Interviewer: The binder covers a mostly helical face of Cse2/CasB, a Type I-E CRISPR-associated protein from Alteromonadaceae, where hydrophobic side chains lie among charged ones.

The target is: MNKELLQRGVSTALRWWKSMYASASELKKEGIQAAPTAWKAELKRAESIDAVLLSQGFRALWLSLSSDITEGSDKQVSENMLCWAAVAGALVSVSDNHTESFAKLAGRKGDGDKPVVSELRFAQLQQAQAPEEFLRRIRRILKQLKGKASVTQLAKDTCCWYQELTSNYPREADKRIAVRWAMDYYQAN

The starting minibinder is: MSEDSSSRTEEERRERFRRIILRILREFRRELRENGIGVGDYSDEEFERLLERKLDAQDRYFNR

Predicted structure:
Amino acid sequence: MNKELLQRGVSTALRWWKSMYASASELKKEGIQAAPTAWKAELKRAESIDAVLLSQGFRALWLSLSSDITEGSDKQVSENMLCWAAVAGALVSVSDNHTESFAKLAGRKGDGDKPVVSELRFAQLQQAQAPEEFLRRIRRILKQLKGKASVTQLAKDTCCWYQELTSNYPREADKRIAVRWAMDYYQAN
Amino acid sequence: MSEDSSSRTEEERRERFRRIILRILREFRRELRENGIGVGDYSDEEFERLLERKLDAQDRYFNR
Repeated sequence: MNKELLQRGVSTALRWWKSMYASASELKKEGIQAAPTAWKAELKRAESIDAVLLSQGFRALWLSLSSDITEGSDKQVSENMLCWAAVAGALVSVSDNHTESFAKLAGRKGDGDKPVVSELRFAQLQQAQAPEEFLRRIRRILKQLKGKASVTQLAKDTCCWYQELTSNYPREADKRIAVRWAMDYYQAN
Repeated sequence: MSEDSSSRTEEERRERFRRIILRILREFRRELRENGIGVGDYSDEEFERLLERKLDAQDRYFNR
């Protein structure tokens, strides 16, 4: 998925997230119709990727995405659908759209000199090998962050993570999502 | 493009969505079976029927 197509998908996902979480005044200002309350409730209860795929909220997100994402060979559409299901499952755990990425927030010192999210737990996310593992691990991190994360950055990161998982051609080392997450987490200058 | 048949196009997108969902979930169930994880209490037909009922309910919701 190229950079422009990713950005359009992320913009769609942000509006979709806002339909579930933004205030009535913000929704009116941006021309966004409020989502049914069932979307958020069902997605929060979805503990597996198959449950996300069967949710009304995910269906709404998917059908709002560009045809360049939703059409193609059955194999490619299946891969894209799993990618955006992982995005939907992660985003529903964000309740407070923050300017900082989840990885930066996770690495901040919380109590004493320890980061809000332990190094061990953060490393477990970096080692996710399937959308199911990613879903469980990102949700645990977001719970520790009290639902605070950048919605757009989380959507981009999830897409990058999934593309790397399914790609035969890994990205340059400094562009790999696990490296970027580590840089944010440790706040390396 | 000027698509004046948006109703038909939406119906085609919904049918593709449904078909691809079924494909993904069949593959996921097959992987669980190959790894010996408990899928054995439901036949493939029962699994498909339950999935179709869920997808039918979603279709009725979005077709209103």

How do they meet?

Designer: The binder's first helix lies across target L53, W62 and M81, and its second across target L54, Q56 and R59. All structures and effects on binding here are computational predictions, not measurements. Each mutant is made from the working design, the best so far, and compared with it.

Interviewer: Is the F17P, Q58H, D59E mutant worse at binding than the start?

Designer: Yes, it is predicted to be worse, with no reliable placement. Binder F17 normally nestles against target F58, R59, W62 and M81, while Q58 bonds to target backbone and D59 pairs with target R59. Proline probably disrupts the first helix, though the other mutations may contribute.

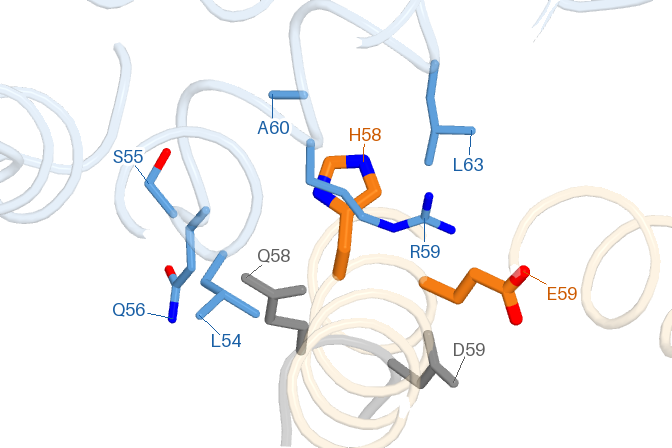
Q58H and D59E near target L54, S55 and R59, with old side chains gray, new ones orange and target residues blue. Each close-up shows one of several predicted models, with close polar atoms joined by dashes; the description keeps to bonds found in a majority of the models.

Interviewer: Is S2Y, R16L, D41P likely to harm binding?

Designer: No, it is likely beneficial, and becomes the working design. Binder position 16 trades a salt bridge to target D74 and a backbone bond to G72 for nonpolar contact with E71. The mutated loop positions make no lasting contact, but binder D4 now hydrogen-bonds to target S67. The credit can't be divided.

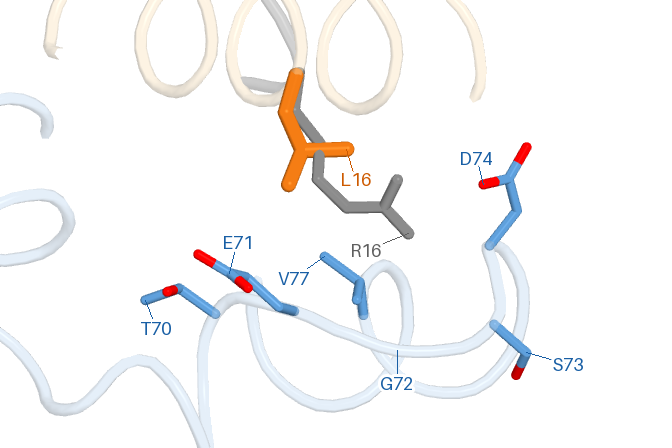
R16L beside target E71, G72 and D74.

Interviewer: Is the R8L, R13Q, Y61W mutant a stronger binder?

Designer: Yes, it is predicted to be stronger, and is carried forward. On the second helix, Y61 only grazes target Q56, whereas tryptophan's broader ring covers P36, W39 and Q56. That may outweigh position 8 losing its salt bridge to target E71 and position 13 its bond to target L63's backbone.

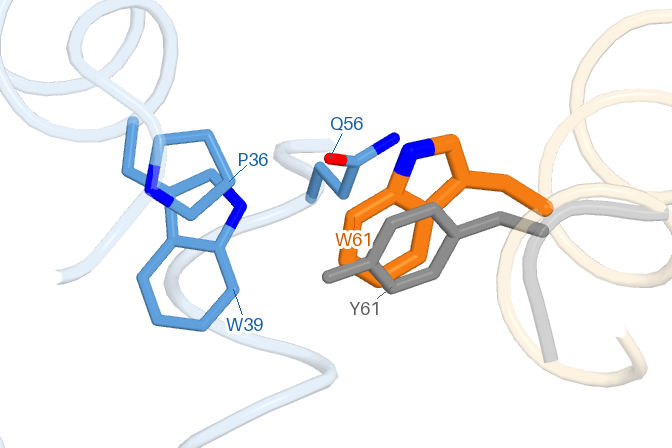
Y61W with target P36, W39 and Q56.

Interviewer: Does L8K, L16N, F28S bind worse than the working design?

Designer: Yes, in the prediction. Binder K8 still touches target E71, but N16 loses the leucine's contact there. S28 gains a hydrogen bond to target D50, which phenylalanine only brushes, yet that doesn't rescue the combination.

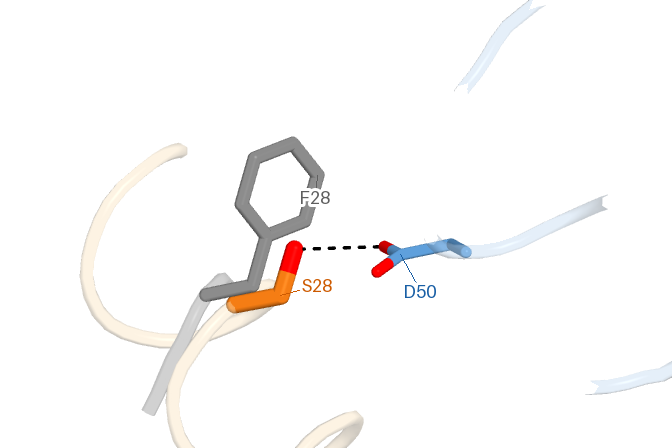
F28S beside target D50.

Interviewer: Would D4Q, I21S, F62A be harmful?

Designer: Yes, likely very harmful, and the binder finds no dependable position. In the working design, D4 holds target S67, I21 rests on target L53 and M81, and F62 spans target Q56, R59, A60 and L63. Shrinking both hydrophobic side chains plausibly weakens both helices' grip.

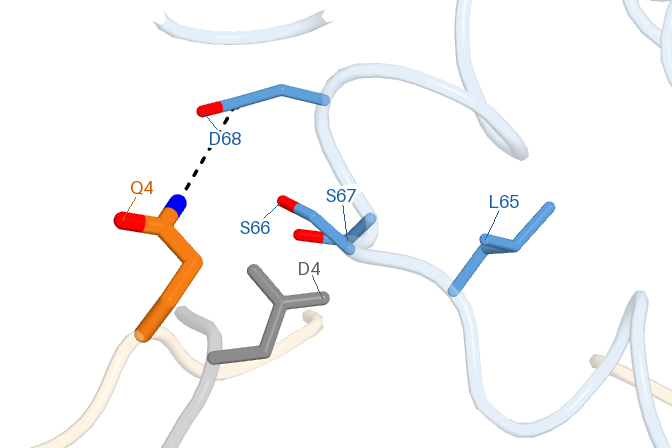
D4Q near target S66 and S67.

Interviewer: Does D4S, S5Q, R19H bind more strongly?

Designer: No, it is predicted to be weaker. In the binder's opening loop, S4 loses aspartate's hydrogen bonds to target S67, and position 5 stays marginal. H19 replaces a salt bridge to target D74 with a hydrogen bond. Either lost charge could matter.

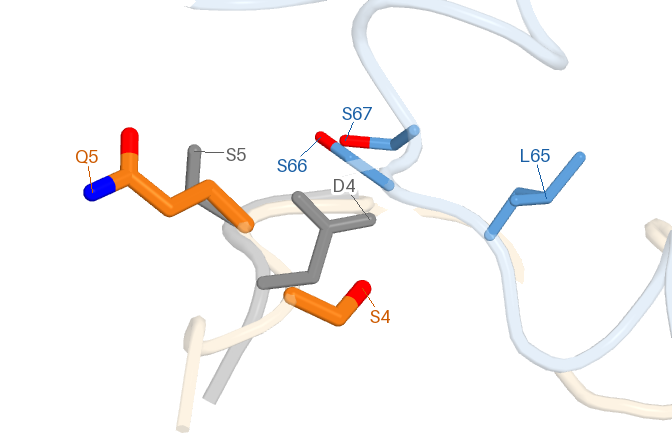
D4S and S5Q beside target L65, S66 and S67.

Interviewer: Is D4P, I21V, F62Y worse at binding?

Designer: Yes, it is computed to be worse. Binder P4 touches target R8 instead of bonding to S67, and the shorter V21 keeps target M81 but loses L53. Y62 retains target R59 and L63 while giving up Q56 and A60, so even an added hydroxyl may disturb the fit.

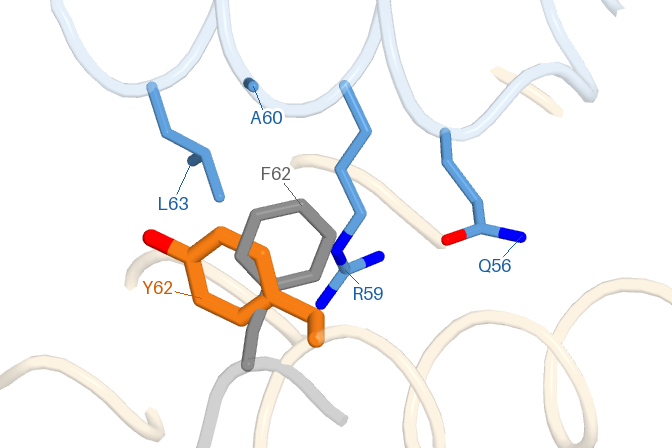
F62Y among target Q56, R59, A60 and L63.

Interviewer: Is L25Y, K54Q, L55W likely to hurt?

Designer: Yes, severely in the prediction, with no trustworthy arrangement. Binder L25 ordinarily sits against target D50 and L54, K54 pairs with target E42, and L55 skims target L54 and R59. Two bulky rings may crowd this patch just as the salt bridge is removed.

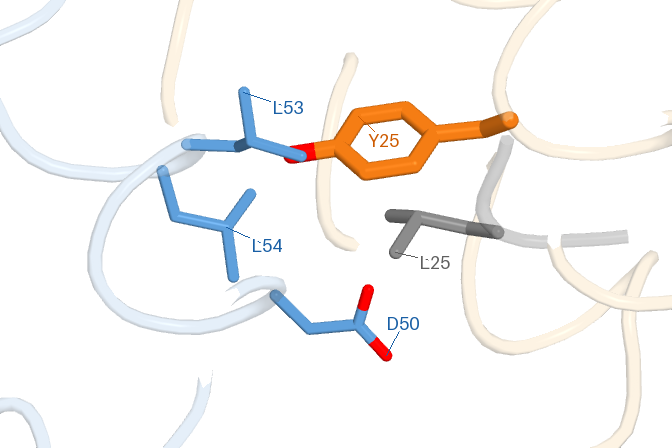
L25Y near target D50, L53 and L54.

Interviewer: Is I24S, K54E, W61N stronger?

Designer: No, it is predicted to be far weaker, and its placement is uncertain. Serine removes the hydrophobic bulk filling the space between target L53, S78, M81 and L82. Binder E54 would face the like charge of target E42, and N61 lacks the ring that covers target P36 and W39. Any of these could be responsible.

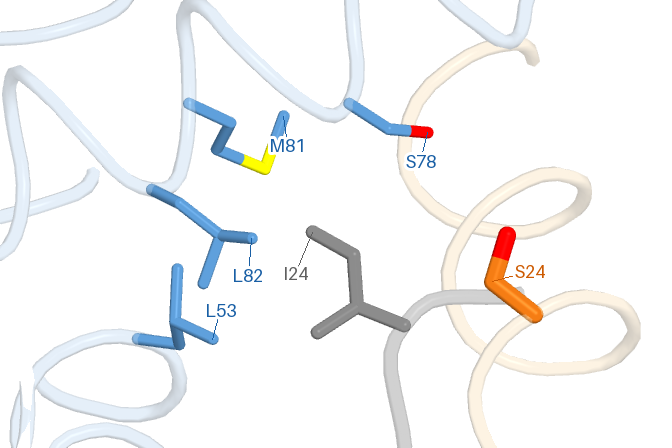
I24S, laid onto the earlier design's pose, with target L53, S78, M81 and L82.

Interviewer: Is R23S, F28H, A57E worse than the working design?

Designer: No, it is predicted to be better, and takes its place. Binder H28 both hydrogen-bonds to target D50 and lies against it. Serine offered only the bond, so a polar ring may suit this spot, though neither mutation was tried alone. S23 gives up arginine's contacts with target D74 and S78, and position 57 still makes no lasting contact.

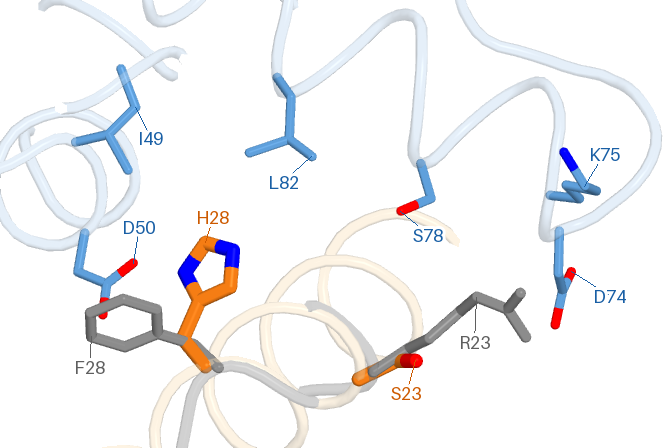
F28H and R23S with target D50, D74 and S78.

Interviewer: Is S7T, E11A, I21V likely to harm binding?

Designer: Yes, likely harmful. Binder positions 7 and 11 have little or no target contact before or after. V21 again loses target L53, and binder F62 slips off target L63. Isoleucine's extra carbon may be needed to bridge target L53 and M81.

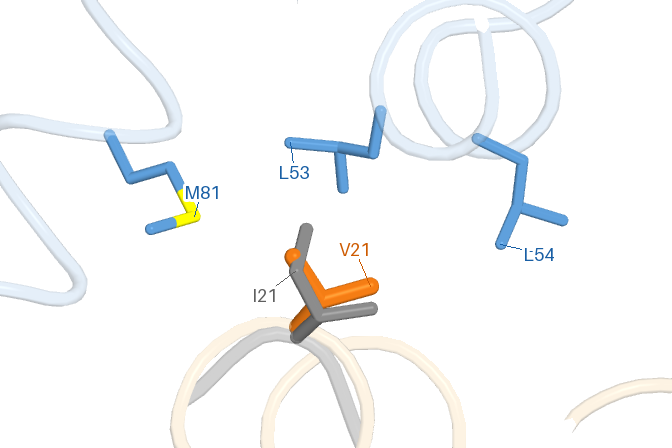
I21V with target L53, L54 and M81.

Interviewer: Does S7T, L25V, L51F bind more tightly?

Designer: No, it is expected to be weaker. Binder V25 keeps target D50 but no longer reaches L54. F51 touches target L54 as leucine does, and T7 stays peripheral. The shortened position 25 is a plausible cause, despite a new bond from binder Q13 to target E71.

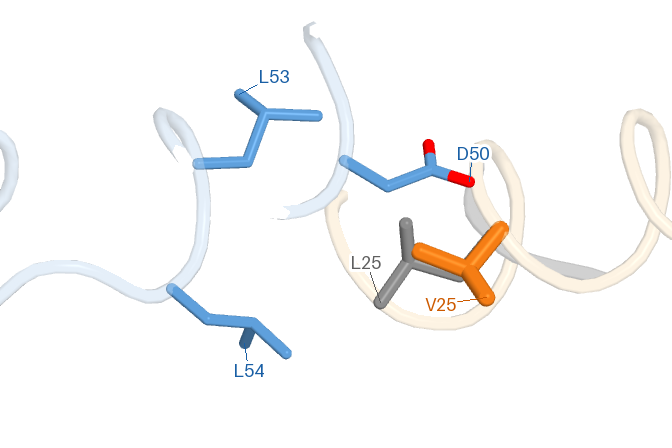
L25V beside target D50, L53 and L54.

Interviewer: Is D4A, I21V, L32K worse at binding?

Designer: Yes, as modelled. Alanine's side chain cannot hydrogen-bond to target S67, and V21 once more misses target L53. Binder position 32 has no lasting contact either way, so the first two mutations are likelier explanations.

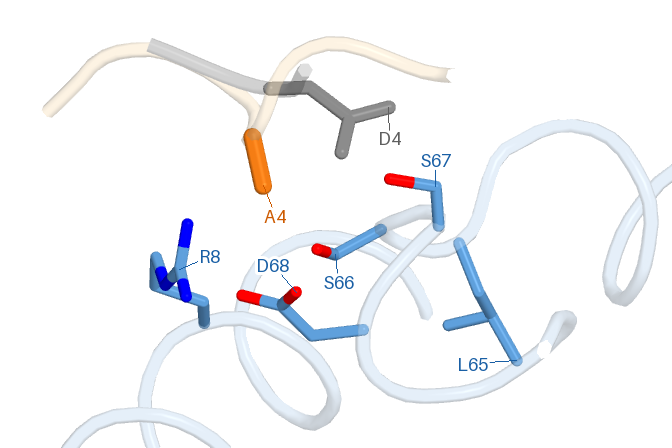
D4A near target S66, S67 and D68.

Interviewer: Would L16V, I20L, L25F be harmful?

Designer: Yes, likely so. Although all three stay hydrophobic, binder V16 loses target E71 and L20 loses target S78. F25 adds target L53, but binder I24 loses that same contact. Shape appears to matter as well as hydrophobicity.

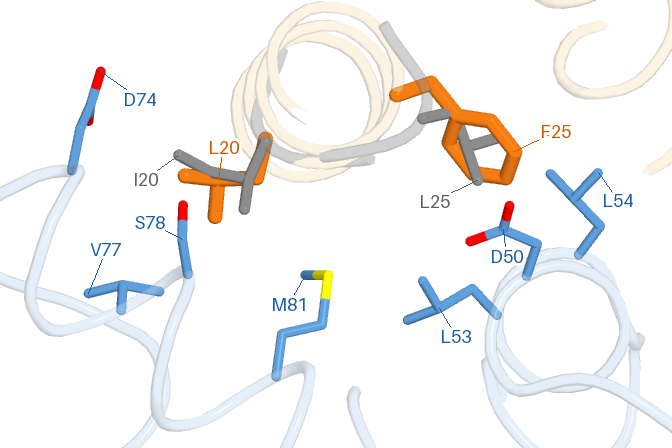
I20L and L25F with target D50, L53, L54, S78 and M81.

Interviewer: Is Q13R, I24V, D59Q a stronger binder?

Designer: No, it is predicted to be much weaker. Binder V24 keeps target S78 and L82 but loses L53 and M81. Q59 reduces the salt bridge with target R59 to a hydrogen bond, and R13 makes only glancing contact. A looser hydrophobic centre and a lost charge pair probably add up.

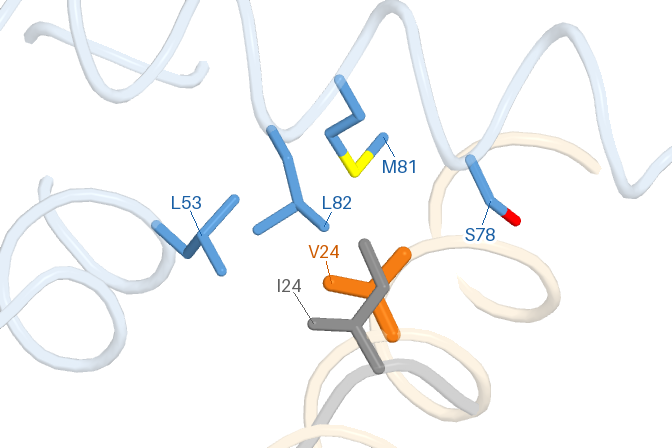
I24V among target L53, S78, M81 and L82.

Interviewer: Is Q13K, I21E, F62L worse than the working design?

Designer: Yes, far worse in the prediction. Binder E21 brings a charge to hydrophobic target L53 and M81 and scarcely engages them, which is probably costly. L62 keeps only target R59 from phenylalanine's broad footprint, and K13 remains marginal.

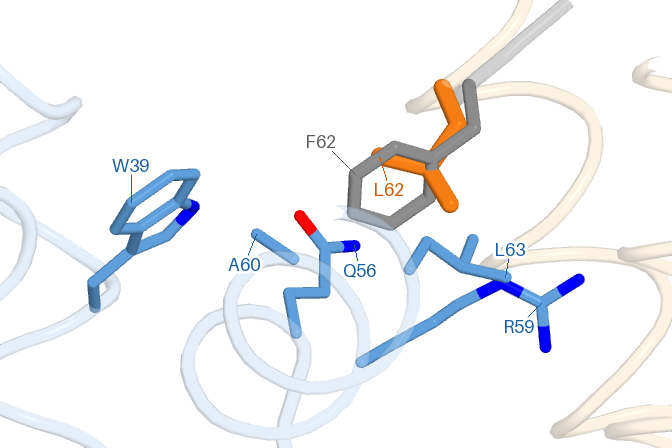
F62L with target Q56, R59, A60 and L63.

Interviewer: Which design is best overall?

Designer: The one carrying S2Y, R8L, R13Q, R16L, R23S, F28H, D41P, A57E and Y61W. It is predicted to bind far better than the start, with a confidently modelled interface.

Its sequence is: MYEDSSSLTEEEQRELFRRIILSILREHRRELRENGIGVGPYSDEEFERLLERKLDEQDRWFNR

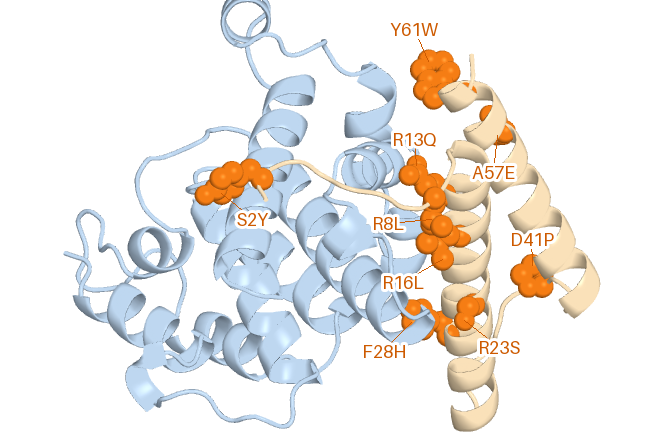
The final complex, with the target pale blue, the binder pale orange and side chains that differ from the start as orange spheres.

Interviewer: What does this target want from a binder?

Designer: Since the mutations came in groups, each preference is an inference. The predictions favor a closely fitted hydrophobic stripe on the first helix, with binder F17, I20, I21, I24 and L25 covering target W62, M81, L82, L53 and L54. On the second helix, they favor broad aromatics, W61 by target P36 and Q56, and F62 across target Q56, R59, A60 and L63.

Around that core, they favor leucine at binder 16 against target E71, a polar ring at 28 for target D50, and aspartate at 4 for target S67. The favored design also keeps salt bridges from binder R19, K54 and D59 to target D74, E42 and R59, respectively. The predictions argue against proline within the first helix, shorter or polar side chains in the stripe, extra bulk around target L54, and an acid facing target E42.